# Designing a minibinder against a HicA family toxin

A tyrosine on a helix marks this binding site, next to strands that present an isoleucine, a histidine and arginines. The target is a bacterial HicA family toxin from a type II toxin-antitoxin system. All structures and binding outcomes here are computed predictions, not measurements.

Target sequence: MNTERLLRKIKQGNVNNVALADLHRLLVGLGFDLARVRGSHHVYSHLECREIVNVQEVGGQAKPYQVRQIAHLIDRYNLELEA

Starting binder, 94 residues: EKLIYKANLPGGKIIKLYQKDNTYYIEYDGYIYKYTSKKPVIVQVQQDGNKEVQIILYEDGPIFIFTVDAAKNIVEYDLMTDDEDAKVIKEPLQ

In silico complex, binder last:
């Protein structure tokens, strides 16, 4: 899924069926760095965000409650896709 | 002691997260998990209803992740760090 389309989807509360690969590209496009990978855990950080983001993979998809929390952080910190 | 988070989970089980000084304590299902920090910790608690709880202790470097899947009765935790002094101590609660 296109990164801009995914951003709109999750900000609207549609957090199911999000492919990990698509979410990774979105997070990188928002300025997150993939800091650590261990097991199913993919941990991201952002210079403007005090919280870290942990994404767990289940069957190639991200867990919906973790996607919801990412959408909350995007709104809270007013994160935008890099031009 | 400072209570940070407490929740009732399936099976009559209670999860508690509290702090004393630089030590963080998670109590769940007959065990206590202890982490002592060197720096201020950002505590992040994430919950999928009462089915799953994820506690993250982020210390600017070390990352401790504690996860309960109450539906499957699974407890997992991991300490991601390059600090060889950092550790998690797991003990029976009594």
């Amino acid at each position: 899924m296109n990164t801009e389309r995914l951003l709109r989807k999750i900000k609207q509360g549609n957090v199911n069926n999000v492919a990990l690969a698509d979410l990774h590209r979105l997070l990188v496009g928002l300025g997150f760095d993939l800091a650590r990978v261990r097991g199913s855990h993919h941990v991201y950080s952002h210079l403007e965000c005090r919280e870290i983001v942990n994404v767990q993979e289940v069957g190639g998809q991200a867990k919906p409650y973790q996607v919801r929390q990412i959408a909350h952080l995007i709104d809270r910190y007013n994160l935008e896709l890099e031009a | 002691e400072k209570l940070i988070y407490k929740a009732n989970l399936p099976g009559g089980k209670i999860i508690k997260l509290y702090q004393k000084d630089n030590t963080y304590y998670i109590e769940y299902d007959g065990y206590i998990y202890k982490y002592t920090s060197k720096k201020p910790v950002i505590v992040q608690v994430q919950q999928d209803g009462n089915k799953e709880v994820q506690i993250i202790l982020y210390e600017d470097g070390p990352i401790f992740i504690f996860t309960v899947d109450a539906a499957k009765n699974i407890v997992e935790y991991d300490l991601m760090t390059d600090d060889e002094d950092a550790k998690v101590i797991k003990e029976p609660l009594q």

The binder meets the target mainly through strands 5 to 8. Strands 5 and 6 face the tyrosine, target Y65, strands 5 to 7 surround target I52, and strand 8 lies against target R36, R38 and H41. Replacements are always in the binder. Each design is built from and compared with the reference, the best design so far, which is initially the starting binder.

1. Q54G+I63Q is predicted to bind far more weakly than the reference. Binder Q54, on strand 6, hydrogen-bonds to target N54 and Q56, while binder I63, on strand 7, rests against target I52. The variant has no reliable bound arrangement. Losing either the amide or the hydrophobic contact could be responsible, and neither replacement is kept.

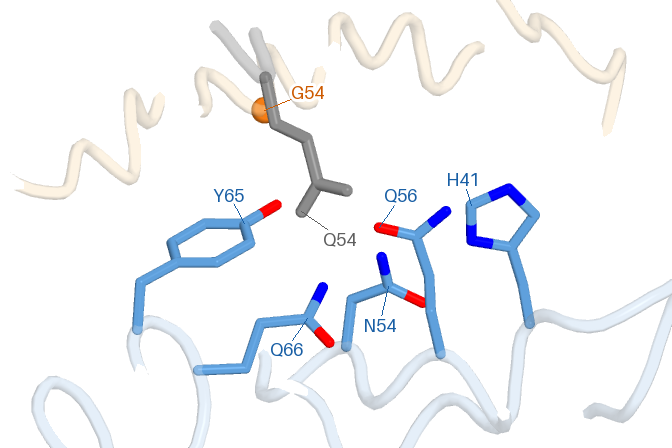
Q54G near target N54, Q56 and Y65, with the old side chain in gray, the new residue in orange and target residues in blue. In every panel, a dashed line is a polar contact in that particular model; the text follows the consensus of the predictions, so the two can differ.

2. Given D48M, the model expects greatly diminished binding. The aspartate on strand 5 lies against target Y65, whereas methionine only grazes target Y65 and R68. Other losses include the salt bridge from binder E52 to target K63, suggesting that the longer, uncharged chain unsettles its neighbors. D48 stays.

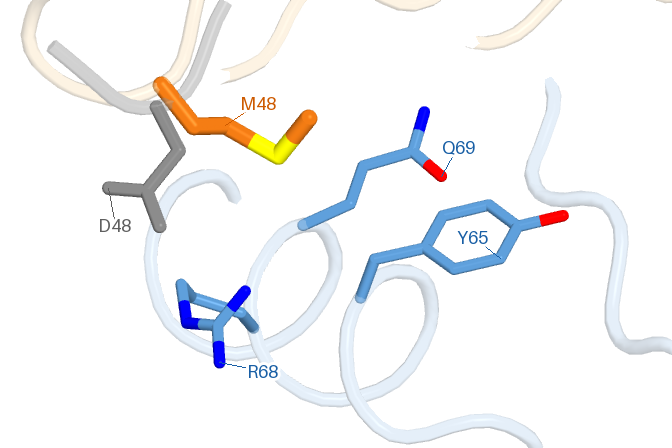
D48M beside target Y65, R68 and Q69, with the old binder laid onto the new pose.

3. I63F is computed to reduce affinity. Phenylalanine retains the contact with target I52 and also reaches target V43, but binder M80 loses V43, and binder I65 loses target N54. The ring may win its new contact at the expense of nearby side chains. The reference keeps isoleucine.

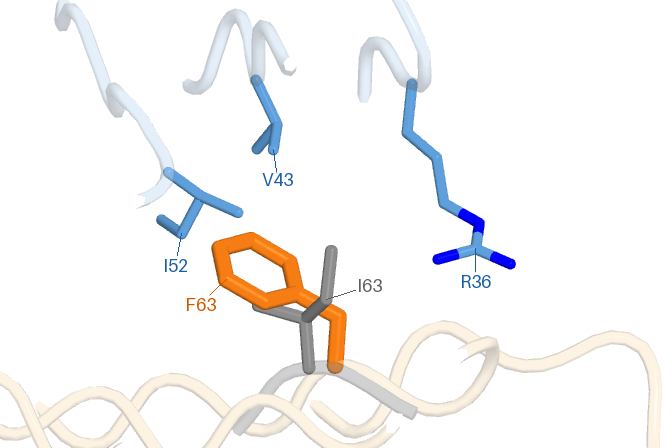
I63F with target R36, V43 and I52.

4. Versus the reference, I65N is predicted to be much the weaker binder. This strand 7 isoleucine sits against target H41 and N54, and with asparagine the model cannot place the binder with confidence. Although those partners are polar, they seem to need a close-fitting nonpolar surface here. The replacement is dropped.

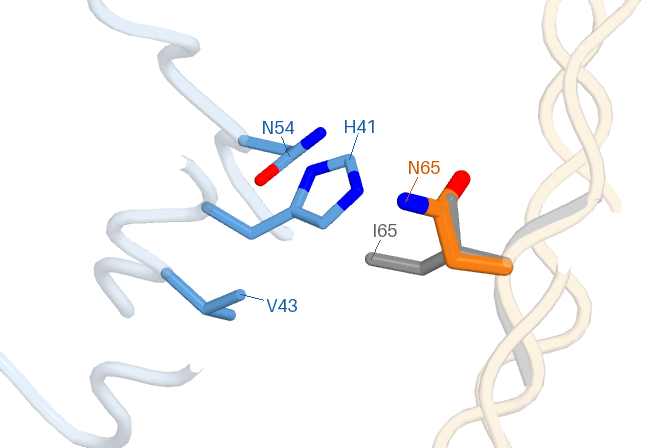
I65N laid onto the earlier design's pose, near target H41, V43 and N54.

5. With L79Y, the binder's modelled hold on the target is stronger. Both leucine and tyrosine bond to target R38 through the backbone of strand 8. Next door, binder D78 gives up its salt bridge to R38 and instead touches and hydrogen-bonds to target H41. The tyrosine makes no new target contact, so its benefit is probably indirect. This design becomes the reference.

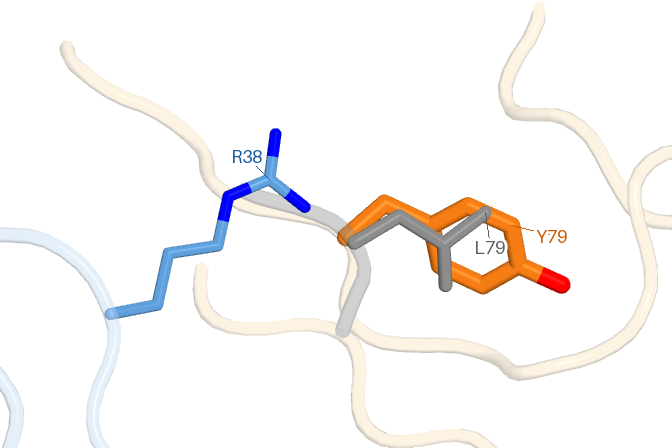
L79Y beside target R38.

6. Computed binding for Q46Y+I63K is far weaker than for the reference. Binder Q46, on strand 5, ordinarily meets target Y65 and Q69, and binder I63 covers target I52. No dependable complex emerges after the change. A bulky ring by the helix or a charge beside a hydrophobic residue could each be at fault, and both are discarded.

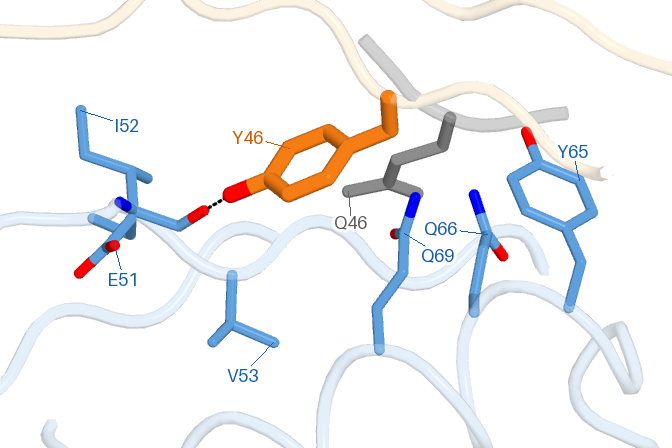
Q46Y near target I52, Y65, Q66 and Q69.

7. Given K2I+I42K, expected binding falls sharply. Binder position 2, on strand 1, has no persistent target contact with either residue. On strand 5, binder I42 leans on target R50, a contact that lysine fails to keep. Repulsion between the positive charges is plausible, although an effect of K2I on the fold cannot be excluded. The reference stands.

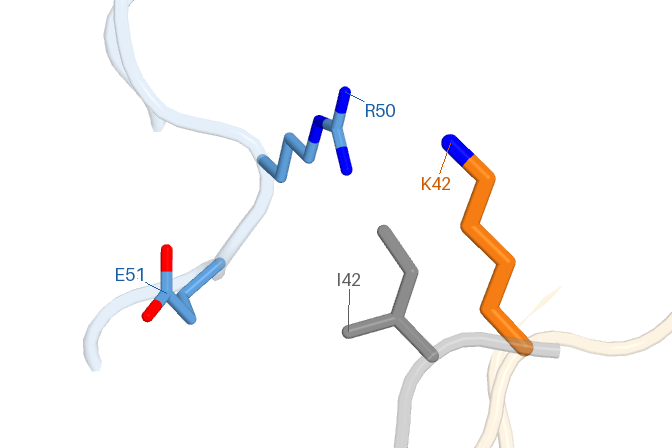
I42K with target R50 and E51.

8. M80E is an affinity-reducing replacement in the model. Methionine on strand 8 spreads across target R38, H41 and V43, while its backbone bonds to target R36. Glutamate forms a salt bridge with R36 and still touches R38, but loses the rest. The charge pair apparently cannot repay that loss, so M80 remains.

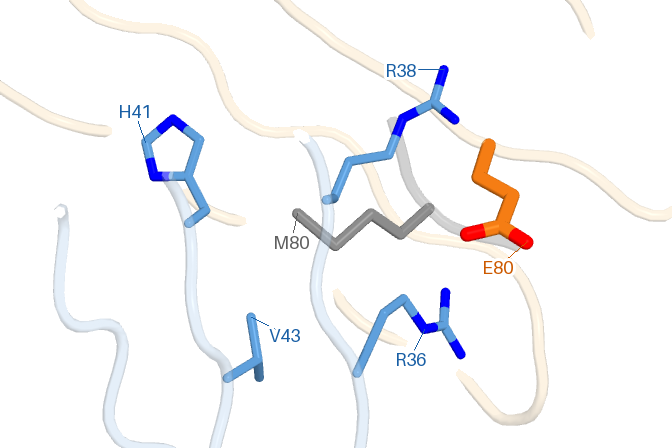
M80E among target R36, R38, H41 and V43.

9. Against the reference, Q46A+E52D is predicted to be the weaker binder. Alanine still touches target Y65 and Q69. Aspartate on strand 6 preserves the salt bridge to target K63 but lacks glutamate's hydrogen bond to Y65, and binder Q54 loses its bond to target Q56. Shorter reach may loosen this polar network, though the two effects cannot be separated. Neither is carried forward.

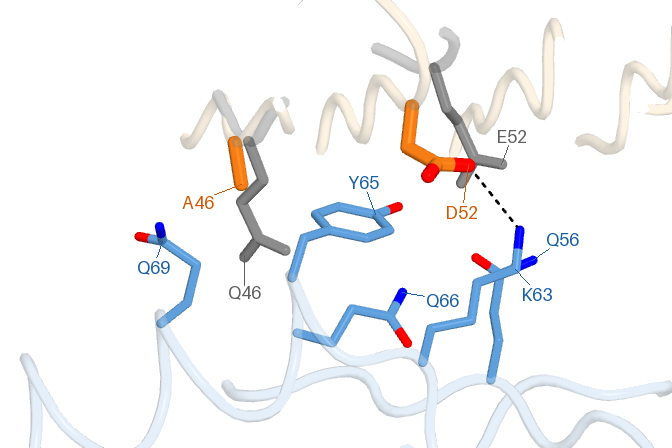
Q46A+E52D with target Q56, K63, Y65 and Q69.

10. With D48L, the computed hold on the target is far weaker. Aspartate's contact with target Y65 gives way to a complex too uncertain to interpret. Leucine has a similar branched shape but no charge, which suggests that polarity matters at this position. D48 is retained.

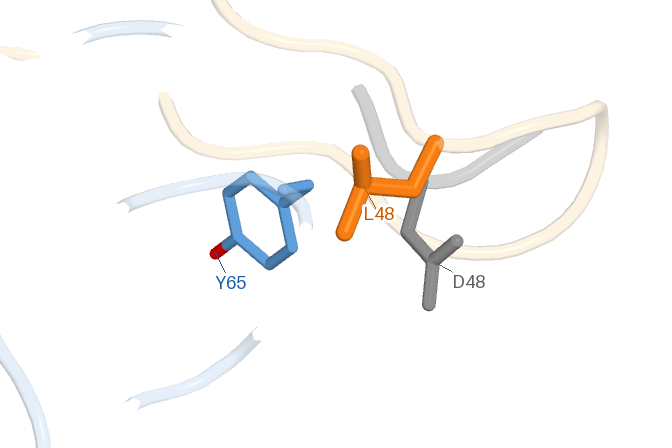
D48L laid onto the earlier design's pose, beside target Y65.

11. D48I+I65S is modelled as binding much more weakly than the reference. The original residues touch target Y65 and H41, respectively, and the variant finds no convincing placement. Both positions have already proved sensitive alone, so either replacement might suffice. The pair is set aside.

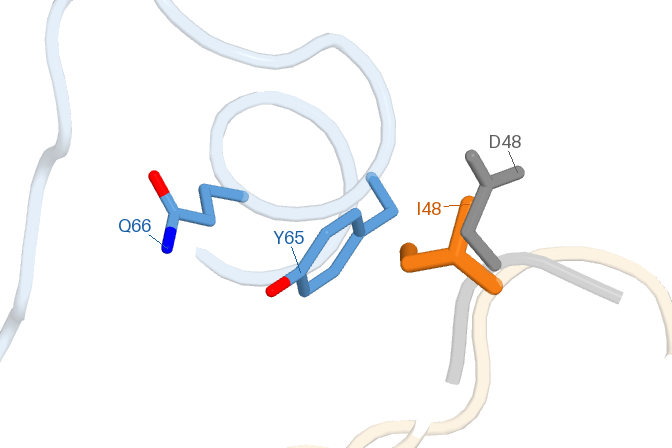
D48I laid onto the earlier design's pose, near target Y65 and Q66.

12. For Q44S+D48G, the model expects greatly diminished binding. Serine on strand 5 keeps glutamine's hydrogen bond to the backbone of target I52, but lies against I52 instead of target E51. Glycine hardly reaches target Y65, and binder E52 loses its hydrogen bond to that tyrosine. New contacts with target N54 apparently do not compensate, and the reference is unchanged.

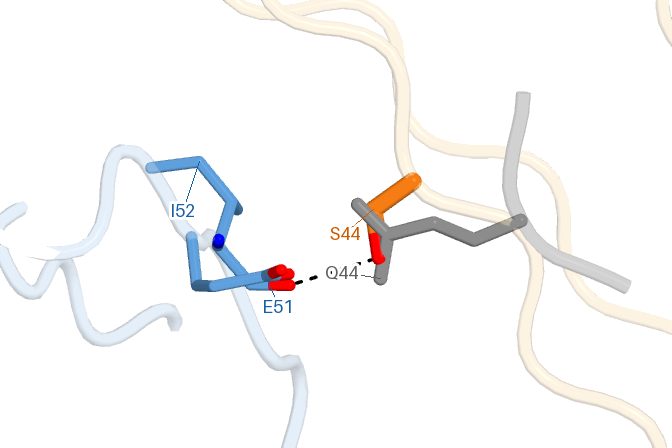
Q44S with target E51 and I52.

13. D78V+D82G is predicted to enhance affinity. Valine on strand 8 gives up aspartate's hydrogen bond to target H41 and only brushes H41 and target R38. Binder loop position 82 scarcely meets target R36 before or after. The gains lie elsewhere: binder E76 now bonds to H41, while R38 trades its backbone hydrogen bond with binder Y79 for one with binder A86 and also meets binder V88. Glycine's flexibility may help the loop settle, but neither replacement is tested alone. Both join L79Y in the new reference.

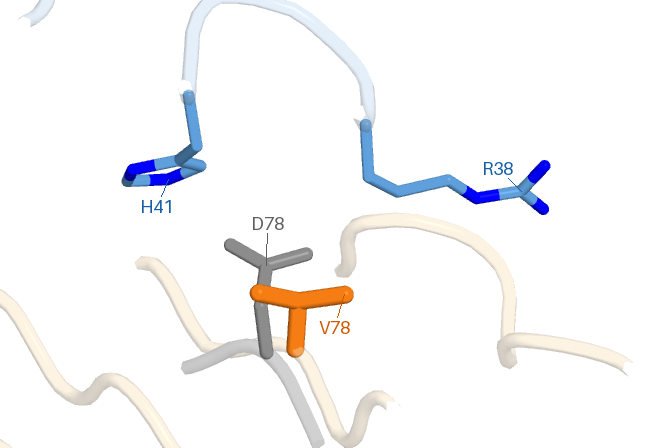
D78V beside target R38 and H41.

14. Versus this reference, I56T+I65L is expected to be a far weaker binder. Threonine on strand 6 still touches target I52, and leucine keeps target H41 while adding target N54. Farther away, binder M80 and A86 lose their backbone hydrogen bonds to target R36 and R38. The local contacts do not explain so large a drop. Both isoleucines stay.

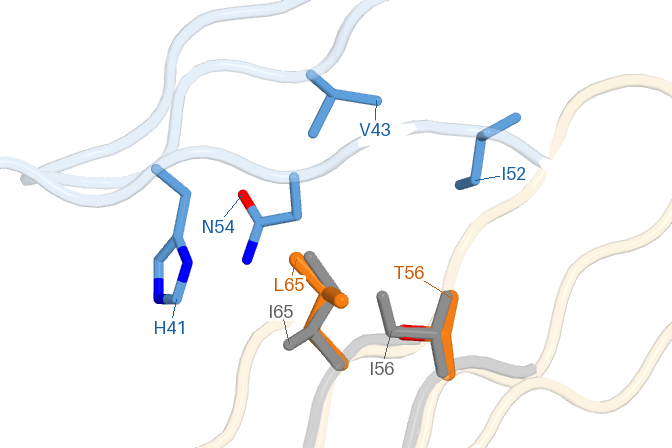
I56T+I65L with target H41, V43, I52 and N54.

15. In Y58F, the binder's predicted hold is much weaker. The strand 6 tyrosine rests on target I52, and removing just its hydroxyl leaves no trustworthy bound structure. The reference shows no steady hydrogen bond from that group to the target, so the contacts leave this result unexplained. Y58 is kept.

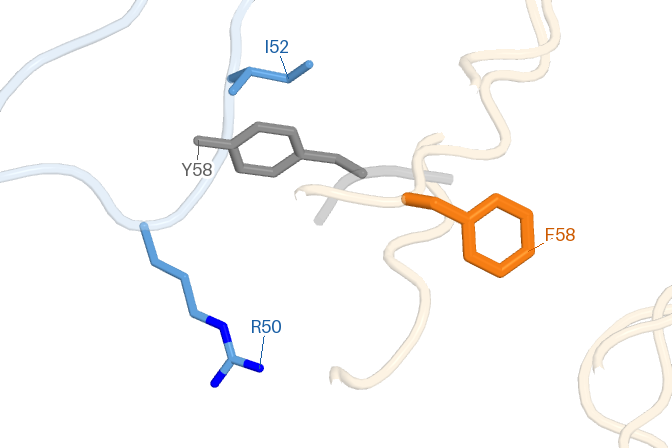
Y58F laid onto the earlier design's pose, near target R50 and I52.

16. Modelled binding for Q44R+Q46W falls far below that of the reference. Binder Q44 meets target E51 and the backbone of target I52, while binder Q46 meets target Y65 and Q69. With the larger residues, the binding geometry is unresolved. Crowding may outweigh any attraction between arginine and E51, and the glutamines remain.

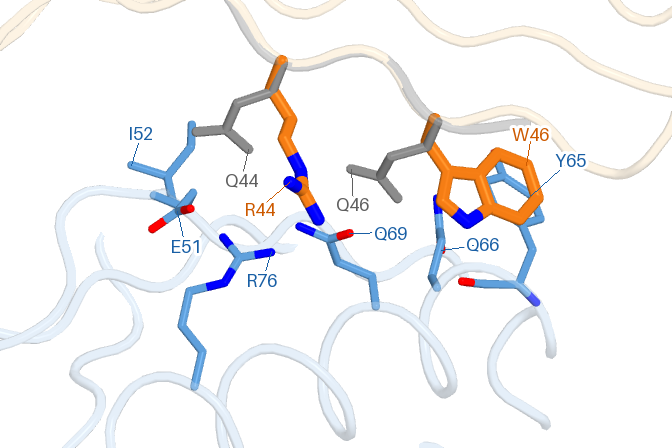
Q44R+Q46W laid onto the earlier design's pose, near target E51, I52, Y65 and Q69.

17. Given Q44L+M80V, the model expects a large loss of binding. Leucine touches target I52, V53 and N54 but cannot supply glutamine's hydrogen bond. Valine keeps touching target R36 and R38, yet loses methionine's contacts with target H41 and V43 and the backbone bond to R36. Added nonpolar contact seems a poor substitute for these interactions, and the design is not adopted.

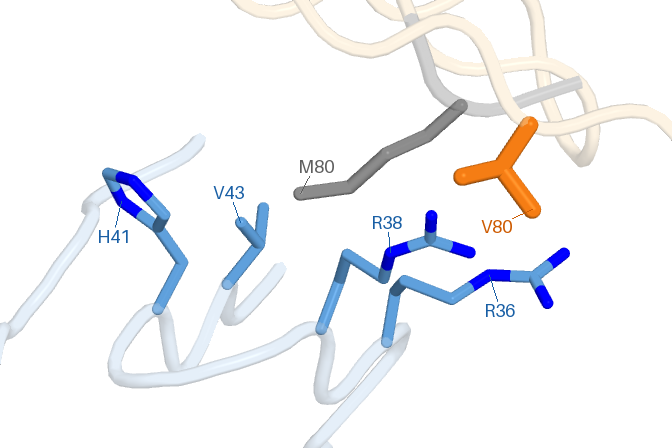
M80V among target R36, R38, H41 and V43.

The best design overall is design 13, which carries L79Y+D78V+D82G and is predicted to bind far better than the starting binder, with a confidently modelled interface.

Final sequence: EKLIYKANLPGGKIIKLYQKDNTYYIEYDGYIYKYTSKKPVIVQVQQDGNKEVQIILYEDGPIFIFTVDAAKNIVEYVYMTGDEDAKVIKEPLQ

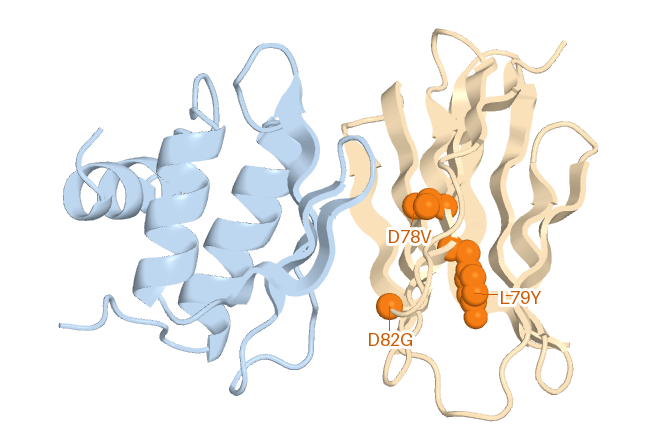
The whole final complex, with the target in pale blue, the binder in pale orange and the replacements L79Y+D78V+D82G as orange spheres.

Around target Y65, the predictions favor polar binder residues of suitable length. D48 is the clearest case, since every design replacing it fares far worse. Binder E52 reaches both target K63 and Y65, Q46 lies against the helix, and Q54 and Q44 supply hydrogen bonds nearby. The evidence for these last four comes only from paired replacements.

Around target I52, the predictions favor closely fitted, largely hydrophobic side chains: binder I56, Y58 and I63, flanked by I42 against target R50 and I65 against target H41. Even conservative replacements deserve caution, as Y58F shows.

At target R36 and R38, they favor a long, flexible, nonpolar residue at binder position 80, where methionine also reaches target H41 and V43. Backbone hydrogen bonds from binder G61, M80, D85 and A86 secure the arginines, supported by binder V88 on R38 and binder E76 on H41. Both predicted gains arise in strand 8 and the following loop, apparently by rearranging neighboring contacts.

The predictions thus favor keeping Y79, V78 and G82 while preserving the contact face of strands 5 to 7. They argue against hydrophobic residues at binder position 48, small polar residues at 65, extra bulk at 63, and trading the broad contact of M80 for a salt bridge.